# Mutating a minibinder against a 4-fold beta flower protein

One residue from the end of the target chain sits a phenylalanine, and both helices of the starting 63-residue minibinder leaned on its ring. The target was a 4-fold beta flower domain-containing protein from the Patescibacteria group, possibly just one domain of it. Every structure and binding effect here came from calculation rather than experiment.

Target: MEEIDVIYNRYGTPMLRLLEDGRLVSFTGKSIGFIKESNLFNYSGEYCGWFENGIMRDQNGHCVGFGENASDFPAPFFPFKQFKPFPGFVEFEPFRPFTGFIPFKPLKTFSWSEKDPISLFFK

Starting binder: MKYTLEELKRMSRRLLRKSSRAARGAVEADDEEDAEYYFRKFNQYDEKGLKVLELIREAEAAQ

Predicted starting complex, target first:
């Protein structure tokens, strides 16, 4: 299972690995959420935000995190990327639930979210 | 006393299971206080898991 991107928080800390099957996994190997047609879901099937042009956004259009080649606009200033830890063995994926309602996307903002790339998937 | 590589790997797998259970609890919780409690537990186990993975990499590099 190949890593195709890494998602960094507002401080440049690497938080999640995007795998080729659409999983977002922590560096310890935990499946945190998954992407389906640019939309982000947790494992209860709840819509959490979206990932577009290398930027992860919350339901207010604020930037949650950025990828290796982020190019979306508008966007905040991105910090330098910190060193990635060596990843752990990726666990077997939990069963993917039916996904919930996908609301209309808000306007994108220049602001950072109160959420980070992991906490986006939790209440 | 240092742990063997096999002991570290068992610790890592156990920590991953605990963090996964806590994450599920956080997502499935009925009220906000329970969700916050389980999310804190997830973070505690995940942080320990990263430290154990670092020890494993160090032990493997020394072989």
């Amino acid at each position: 299972m190949e890593e195709i991107d890494v998602i960094y928080n507002r401080y440049g800390t690497p938080m999640l690995r995007l795998l080729e099957d659409g999983r977002l996994v922590s560096f310890t190997g935990k499946s945190i959420g998954f992407i389906k047609e640019s939309n982000l879901f947790n494992y209860s099937g709840e819509y959490c935000g979206w990932f577009e042009n290398g930027i992860m956004r919350d339901q207010n259009g604020h930037c949650v995190g950025f990828g290796e080649n982020a190019s979306d606009f508008p966007a905040p200033f991105f910090p330098f990327k910190q060193f990635k830890p060596f990843p752990g063995f990726v666990e077997f994926e939990p069963f993917r639930p039916f996904t919930g309602f996908i609301p209309f996307k808000p306007l994108k903002t220049f602001s950072w979210s109160e959420k980070d790339p992991i906490s986006l998937f939790f209440k | 006393m240092k742990y063997t590589l096999e002991e570290l790997k068992r610790m890592s797998r156990r920590l991953l299971r605990k963090s996964s259970r806590a994450a599920r609890g956080a997502v499935e919780a009925d009220d906000e206080e329970d969700a916050e409690y389980y999310f804190r537990k997830f973070n505690q186990y995940d942080e320990k898991g990263l430290k154990v993975l670092e020890l494993i990499r160090e032990a493997e590099a020394a072989q």

That ring was the target's Phe122, and from there the site ran past Ile118, Ile32 and Thr28 to Phe86. Each trial made one mutation in the running best, beginning with the starting binder.

## Ala35Asp

Ala35, in the binder's second helix, rested against the target's Lys123. Aspartate here was predicted to be very harmful, leaving no reliable bound model. A nearby lysine might seem to invite an acid, but a close-packed spot may have no room for a charge and its water.

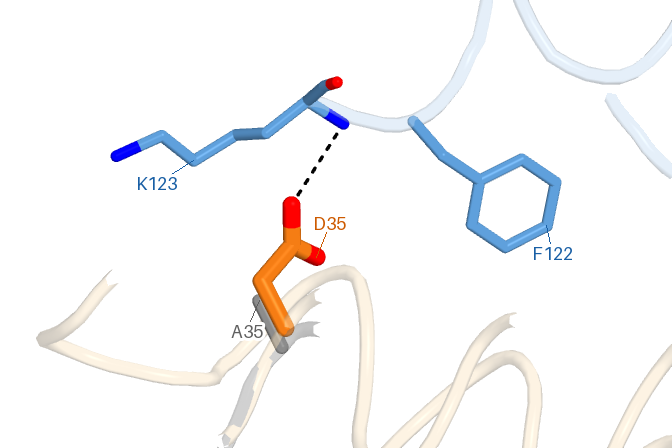
Ala35Asp near the target's Phe122 and Lys123, with the old side chain gray, the new one orange and target residues blue. Here and below, any dashes link polar atoms that lie close in one sampled model; the description keeps to bonds found in a majority of the models.

## Ser20Trp

In the first helix, Ser20 touched the target's Lys30 and hydrogen-bonded to its Glu91. Tryptophan was predicted to be severely harmful. The complex could not be modelled with confidence, probably because the large ring did not fit where a hydroxyl had.

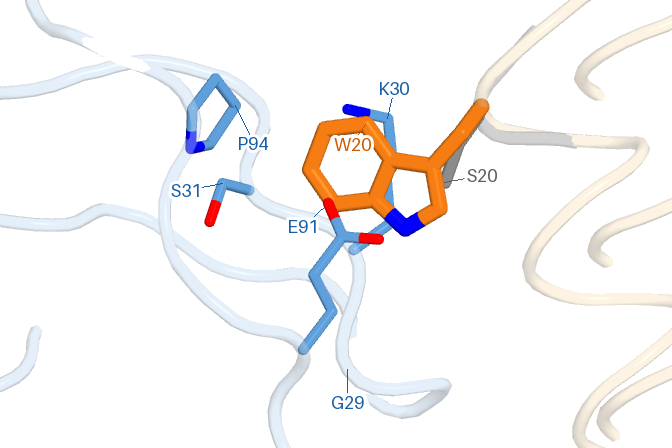
Ser20Trp overlaid on the earlier pose, near the target's Lys30 and Glu91.

## Asp46Glu

Asp46, midway along the second helix, hydrogen-bonded to the target's Thr28. Lengthening it to glutamate was predicted to be helpful, and the variant became the running best. Glu46 bonded to both Ser26 and Thr28 and also lay against Thr28, so the extra carbon likely gave it the reach for both hydroxyls. Among other shifts, the binder's Phe42 met Phe122, while Ser20 lost its bond to Glu91.

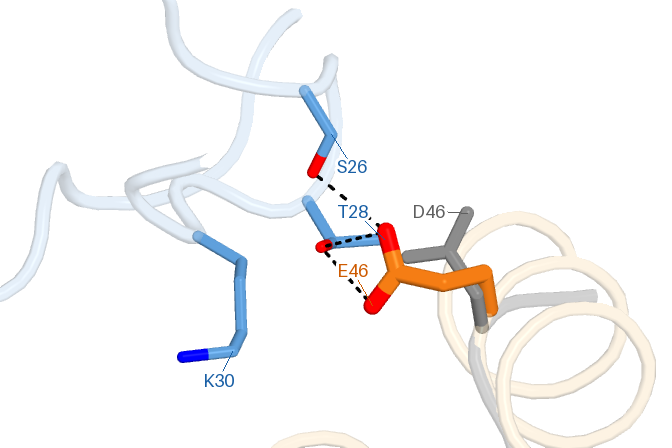
Asp46Glu beside the target's Ser26, Thr28 and Lys30.

## Leu16Gln

Leu16, in the first helix, now only grazed the target's Thr28. Glutamine was predicted to be helpful and was carried forward. Its amide hydrogen-bonded to the target backbone at Thr28 and Phe89, apparently satisfying polar groups that leucine could not.

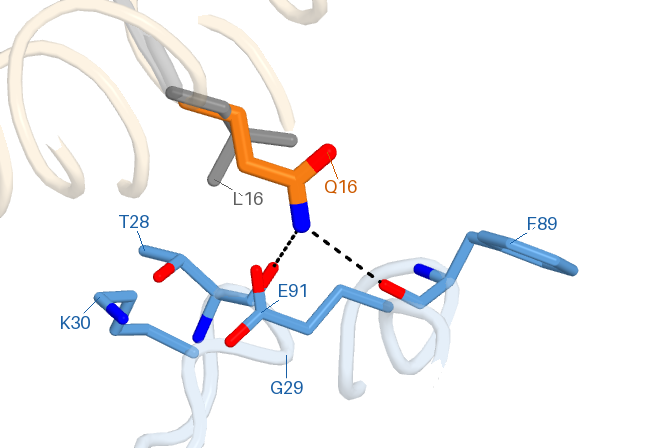
Leu16Gln among the target's Thr28, Lys30 and Phe89.

## Arg57Ile

Late in the second helix, Arg57 lay on the target's Phe86. The swap to isoleucine was predicted to be harmful, so arginine stayed. Ile57 still touched Phe86, and a few contacts even appeared elsewhere, so the contacts did not explain the drop. A long, positive side chain may suit this aromatic ring better.

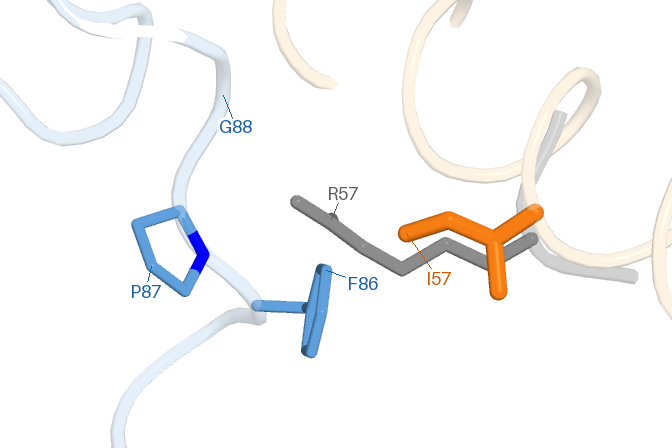
Arg57Ile next to the target's Phe86, Pro87 and Gly88.

## Leu50Tyr

Leu50, in the second helix, nestled against the target's Phe27 and Thr28. Tyrosine was predicted to be harmful and was dropped. It kept both contacts and added a hydrogen bond to the Phe27 backbone, but its larger, stiffer ring perhaps fitted less well.

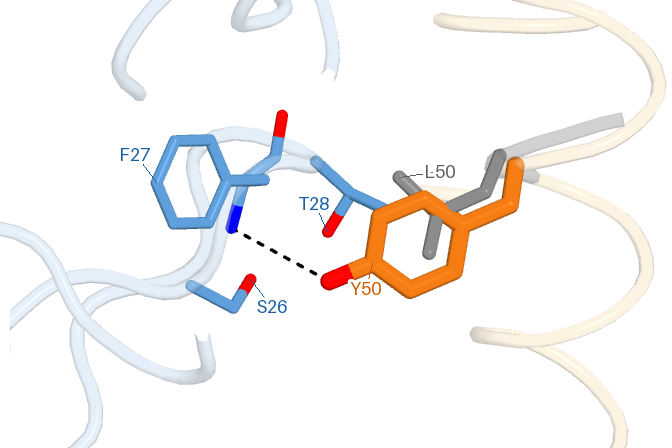
Leu50Tyr against the target's Ser26, Phe27 and Thr28.

## Phe42Trp

Phe42, in the second helix, covered the target's hydrophobic Ile32, Ile118 and Phe122. Enlarging it to tryptophan was predicted to be strongly harmful. No dependable pose emerged, possibly because this version of the binder could not accommodate the bigger ring.

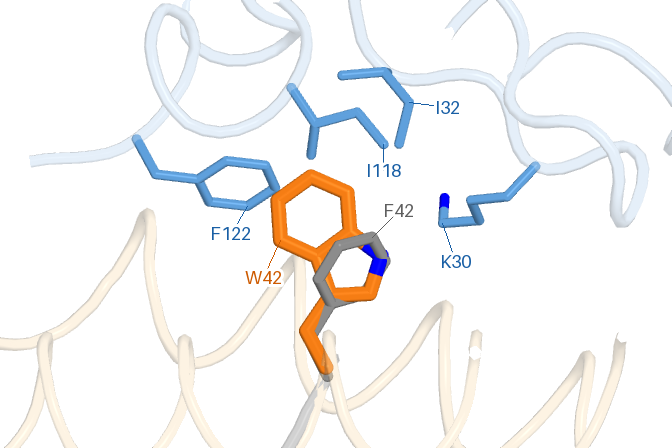
Phe42Trp overlaid on the earlier pose, near the target's Ile32, Ile118 and Phe122.

## Glu46Pro

Glu46 held the target's Ser26 and Thr28 through hydrogen bonds. Proline was predicted to be very harmful, and the binder's placement became uncertain. Proline cannot make those side-chain bonds, and it probably disturbed the helix as well.

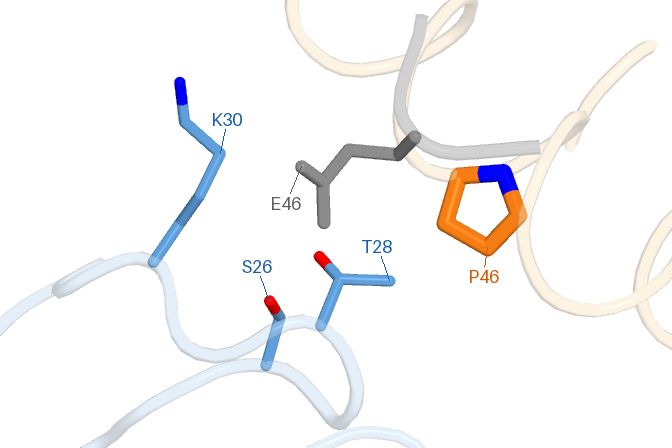
Glu46Pro near the target's Ser26 and Thr28.

## Glu46Met

The same glutamate, bonded to Ser26 and Thr28, was next replaced by methionine. This was predicted to be highly harmful, with no convincing complex. Methionine has similar length and favors helices, which suggested that the carboxylate itself mattered.

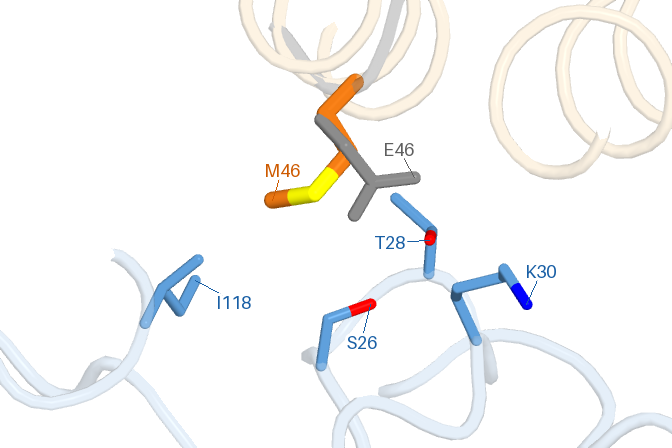
Glu46Met overlaid on the earlier pose, near the target's Ser26, Thr28 and Lys30.

## Leu50Ala

Leu50, still seated on the target's Phe27 and Thr28, was trimmed to alanine. The cut was predicted to be severely harmful and left the binding mode unresolved. It likely opened a gap, and together with the tyrosine result it pointed to a medium-sized hydrophobic side chain here.

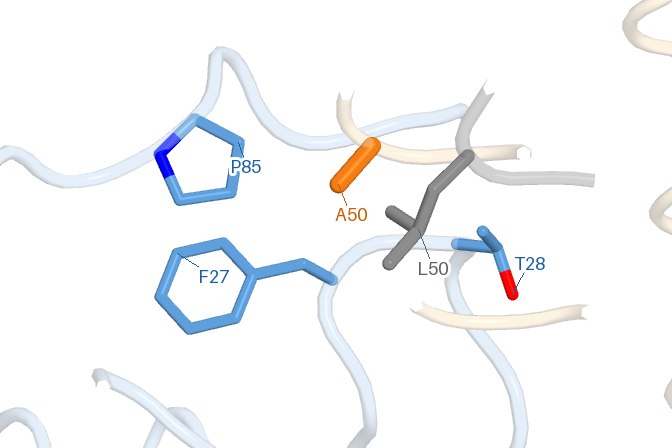
Leu50Ala facing the target's Phe27, Thr28 and Pro85.

## Ala23Val

Ala23, in the first helix, touched the target's Phe122. Valine was predicted to be helpful, giving a new running best. Val23 kept that contact, and its added methyl groups may have filled the space more snugly.

The binder's Gln16 and Ser20 gained hydrogen bonds to Lys30, and Ala26 formed a backbone-to-backbone bond with Lys123. In exchange, Gln16 lost its bond to Phe89, Ala29 lost its bond to Lys123, and Phe42 left Phe122.

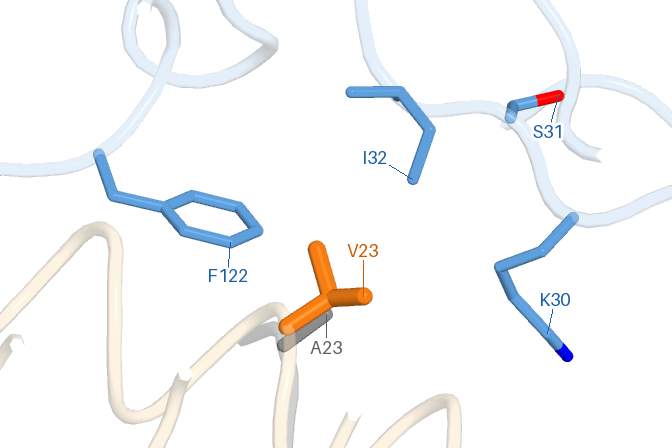
Ala23Val near the target's Lys30, Ile32 and Phe122.

## Glu46Arg

Glu46, the partner of the target's Ser26 and Thr28, had its charge reversed. Arginine was predicted to be very harmful, and no trustworthy pose remained. It donates hydrogen bonds where glutamate accepts them, and the target's nearby Lys30 may have repelled it.

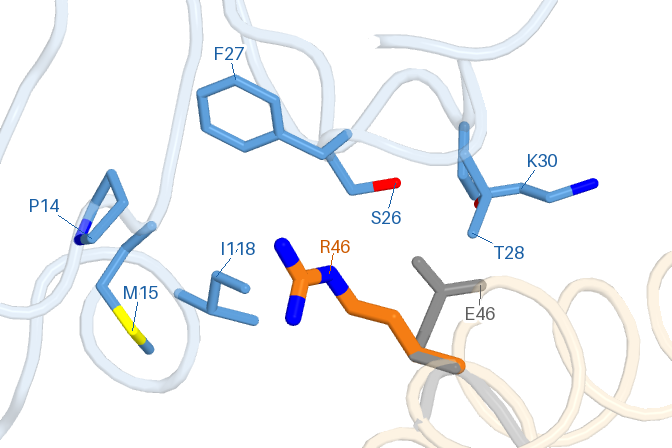
Glu46Arg overlaid on the earlier pose, near the target's Ser26, Thr28 and Lys30.

## Phe39Ala

Phe39, in the second helix, spread across the target's Ile118, Ser119 and Phe122. Removing its ring was predicted to be helpful, and alanine joined the running best. Ala39 touched only Phe122, while the binder's Val27 reached Asn42 on the target. The ring may have been crowding the interface, though the contacts alone did not account for the gain.

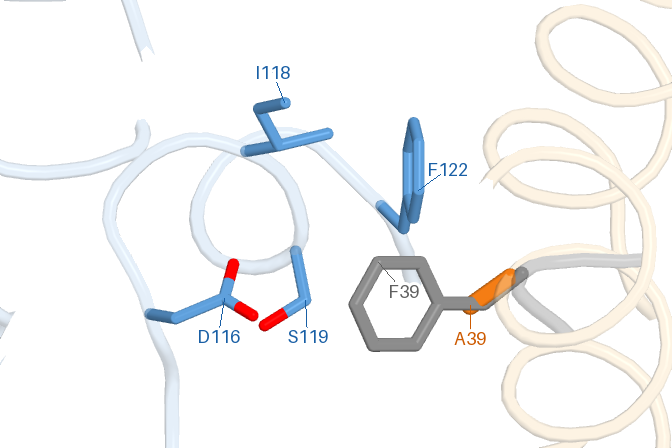
Phe39Ala beside the target's Ile118, Ser119 and Phe122.

## Arg57Lys

Arg57, still resting on the target's Phe86, became lysine. The exchange was predicted to be harmless but brought no clear gain, so arginine was retained. Lys57 kept the Phe86 contact, while the binder's Leu53 met Gly88 and Val27 left Asn42. Lysine shares the length and charge that isoleucine lacked, which may be why it was tolerated.

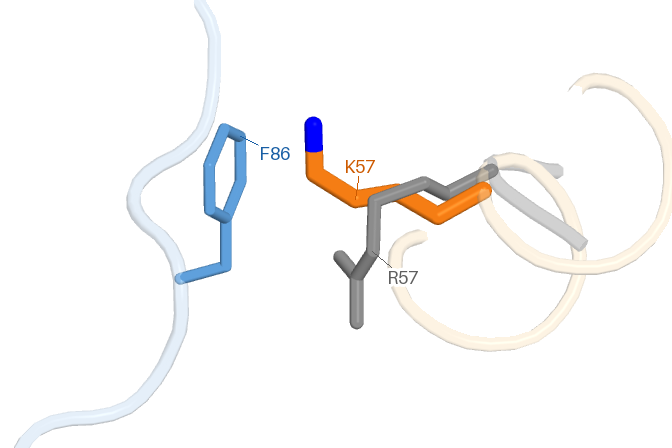
Arg57Lys against the target's Phe86.

## Phe42Trp with Val23 and Ala39 present

Phe42 now contacted the target's Ile32 and Ile118. This time tryptophan was predicted to be harmless, about level with the running best, which kept phenylalanine. Trp42 held both isoleucines and reached Ser26, and the binder's Val23 touched Lys30. Ala39, a helical turn away, may have made room, but Val23 had also arrived since the earlier attempt, so neither could take the credit alone.

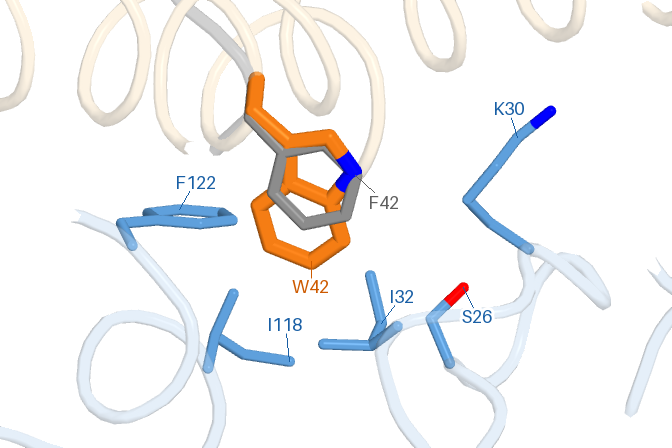
Phe42Trp among the target's Ser26, Ile32 and Ile118.

## Phe42Ala

Phe42, lying over the target's Ile32 and Ile118, was reduced to alanine. That was predicted to be strongly harmful, with no reliable bound arrangement. A methyl group was presumably too small to cover this hydrophobic patch.

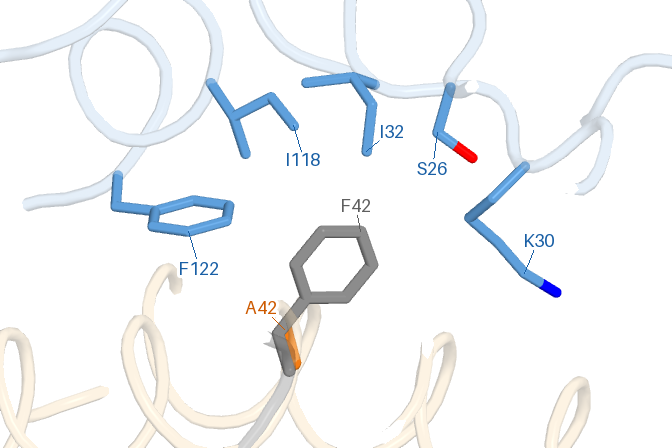
Phe42Ala overlaid on the earlier pose, near the target's Ile32, Ile118 and Phe122.

## The resulting design

The overall best carried Asp46Glu, Leu16Gln, Ala23Val and Phe39Ala. It was predicted to be far better than the start, with a confidently modelled interface.

Final binder: MKYTLEELKRMSRRLQRKSSRAVRGAVEADDEEDAEYYARKFNQYEEKGLKVLELIREAEAAQ

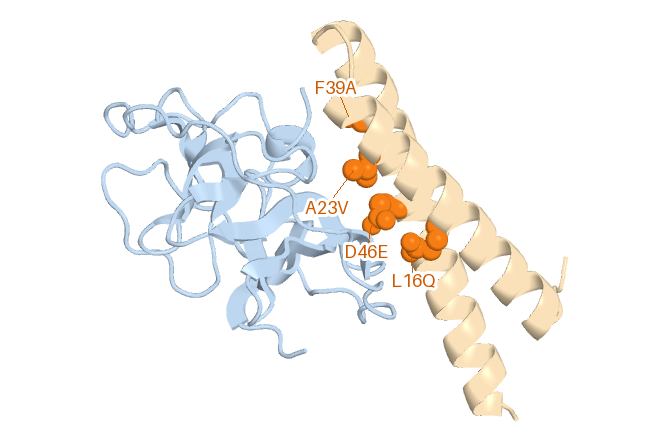
The final complex, with the target pale blue, the binder pale orange and the side chains that differ from the start as orange spheres.

## What this target wants

The predictions favored a polar center with hydrophobic packing on either side. Binder position 46 wanted an acid, preferably glutamate, to bond with the target's Ser26 and Thr28. Glutamine at 16 and serine at 20 supplied further hydrogen bonds around Thr28 and Lys30. On the flanks, position 42 needed an aromatic ring over Ile32 and Ile118, with phenylalanine the safer choice, and position 50 favored leucine against Phe27, Thr28 and Pro85.

Around the target's Phe122 and Lys123, the models preferred compact nonpolar side chains: valine at 23 and alanine at 35 and 39. At the far end, arginine or lysine at 57 suited Phe86.

The predictions argued against tryptophan at 20, aspartate at 35, alanine at 42 or 50, tyrosine at 50, isoleucine at 57, and proline, methionine or arginine at 46.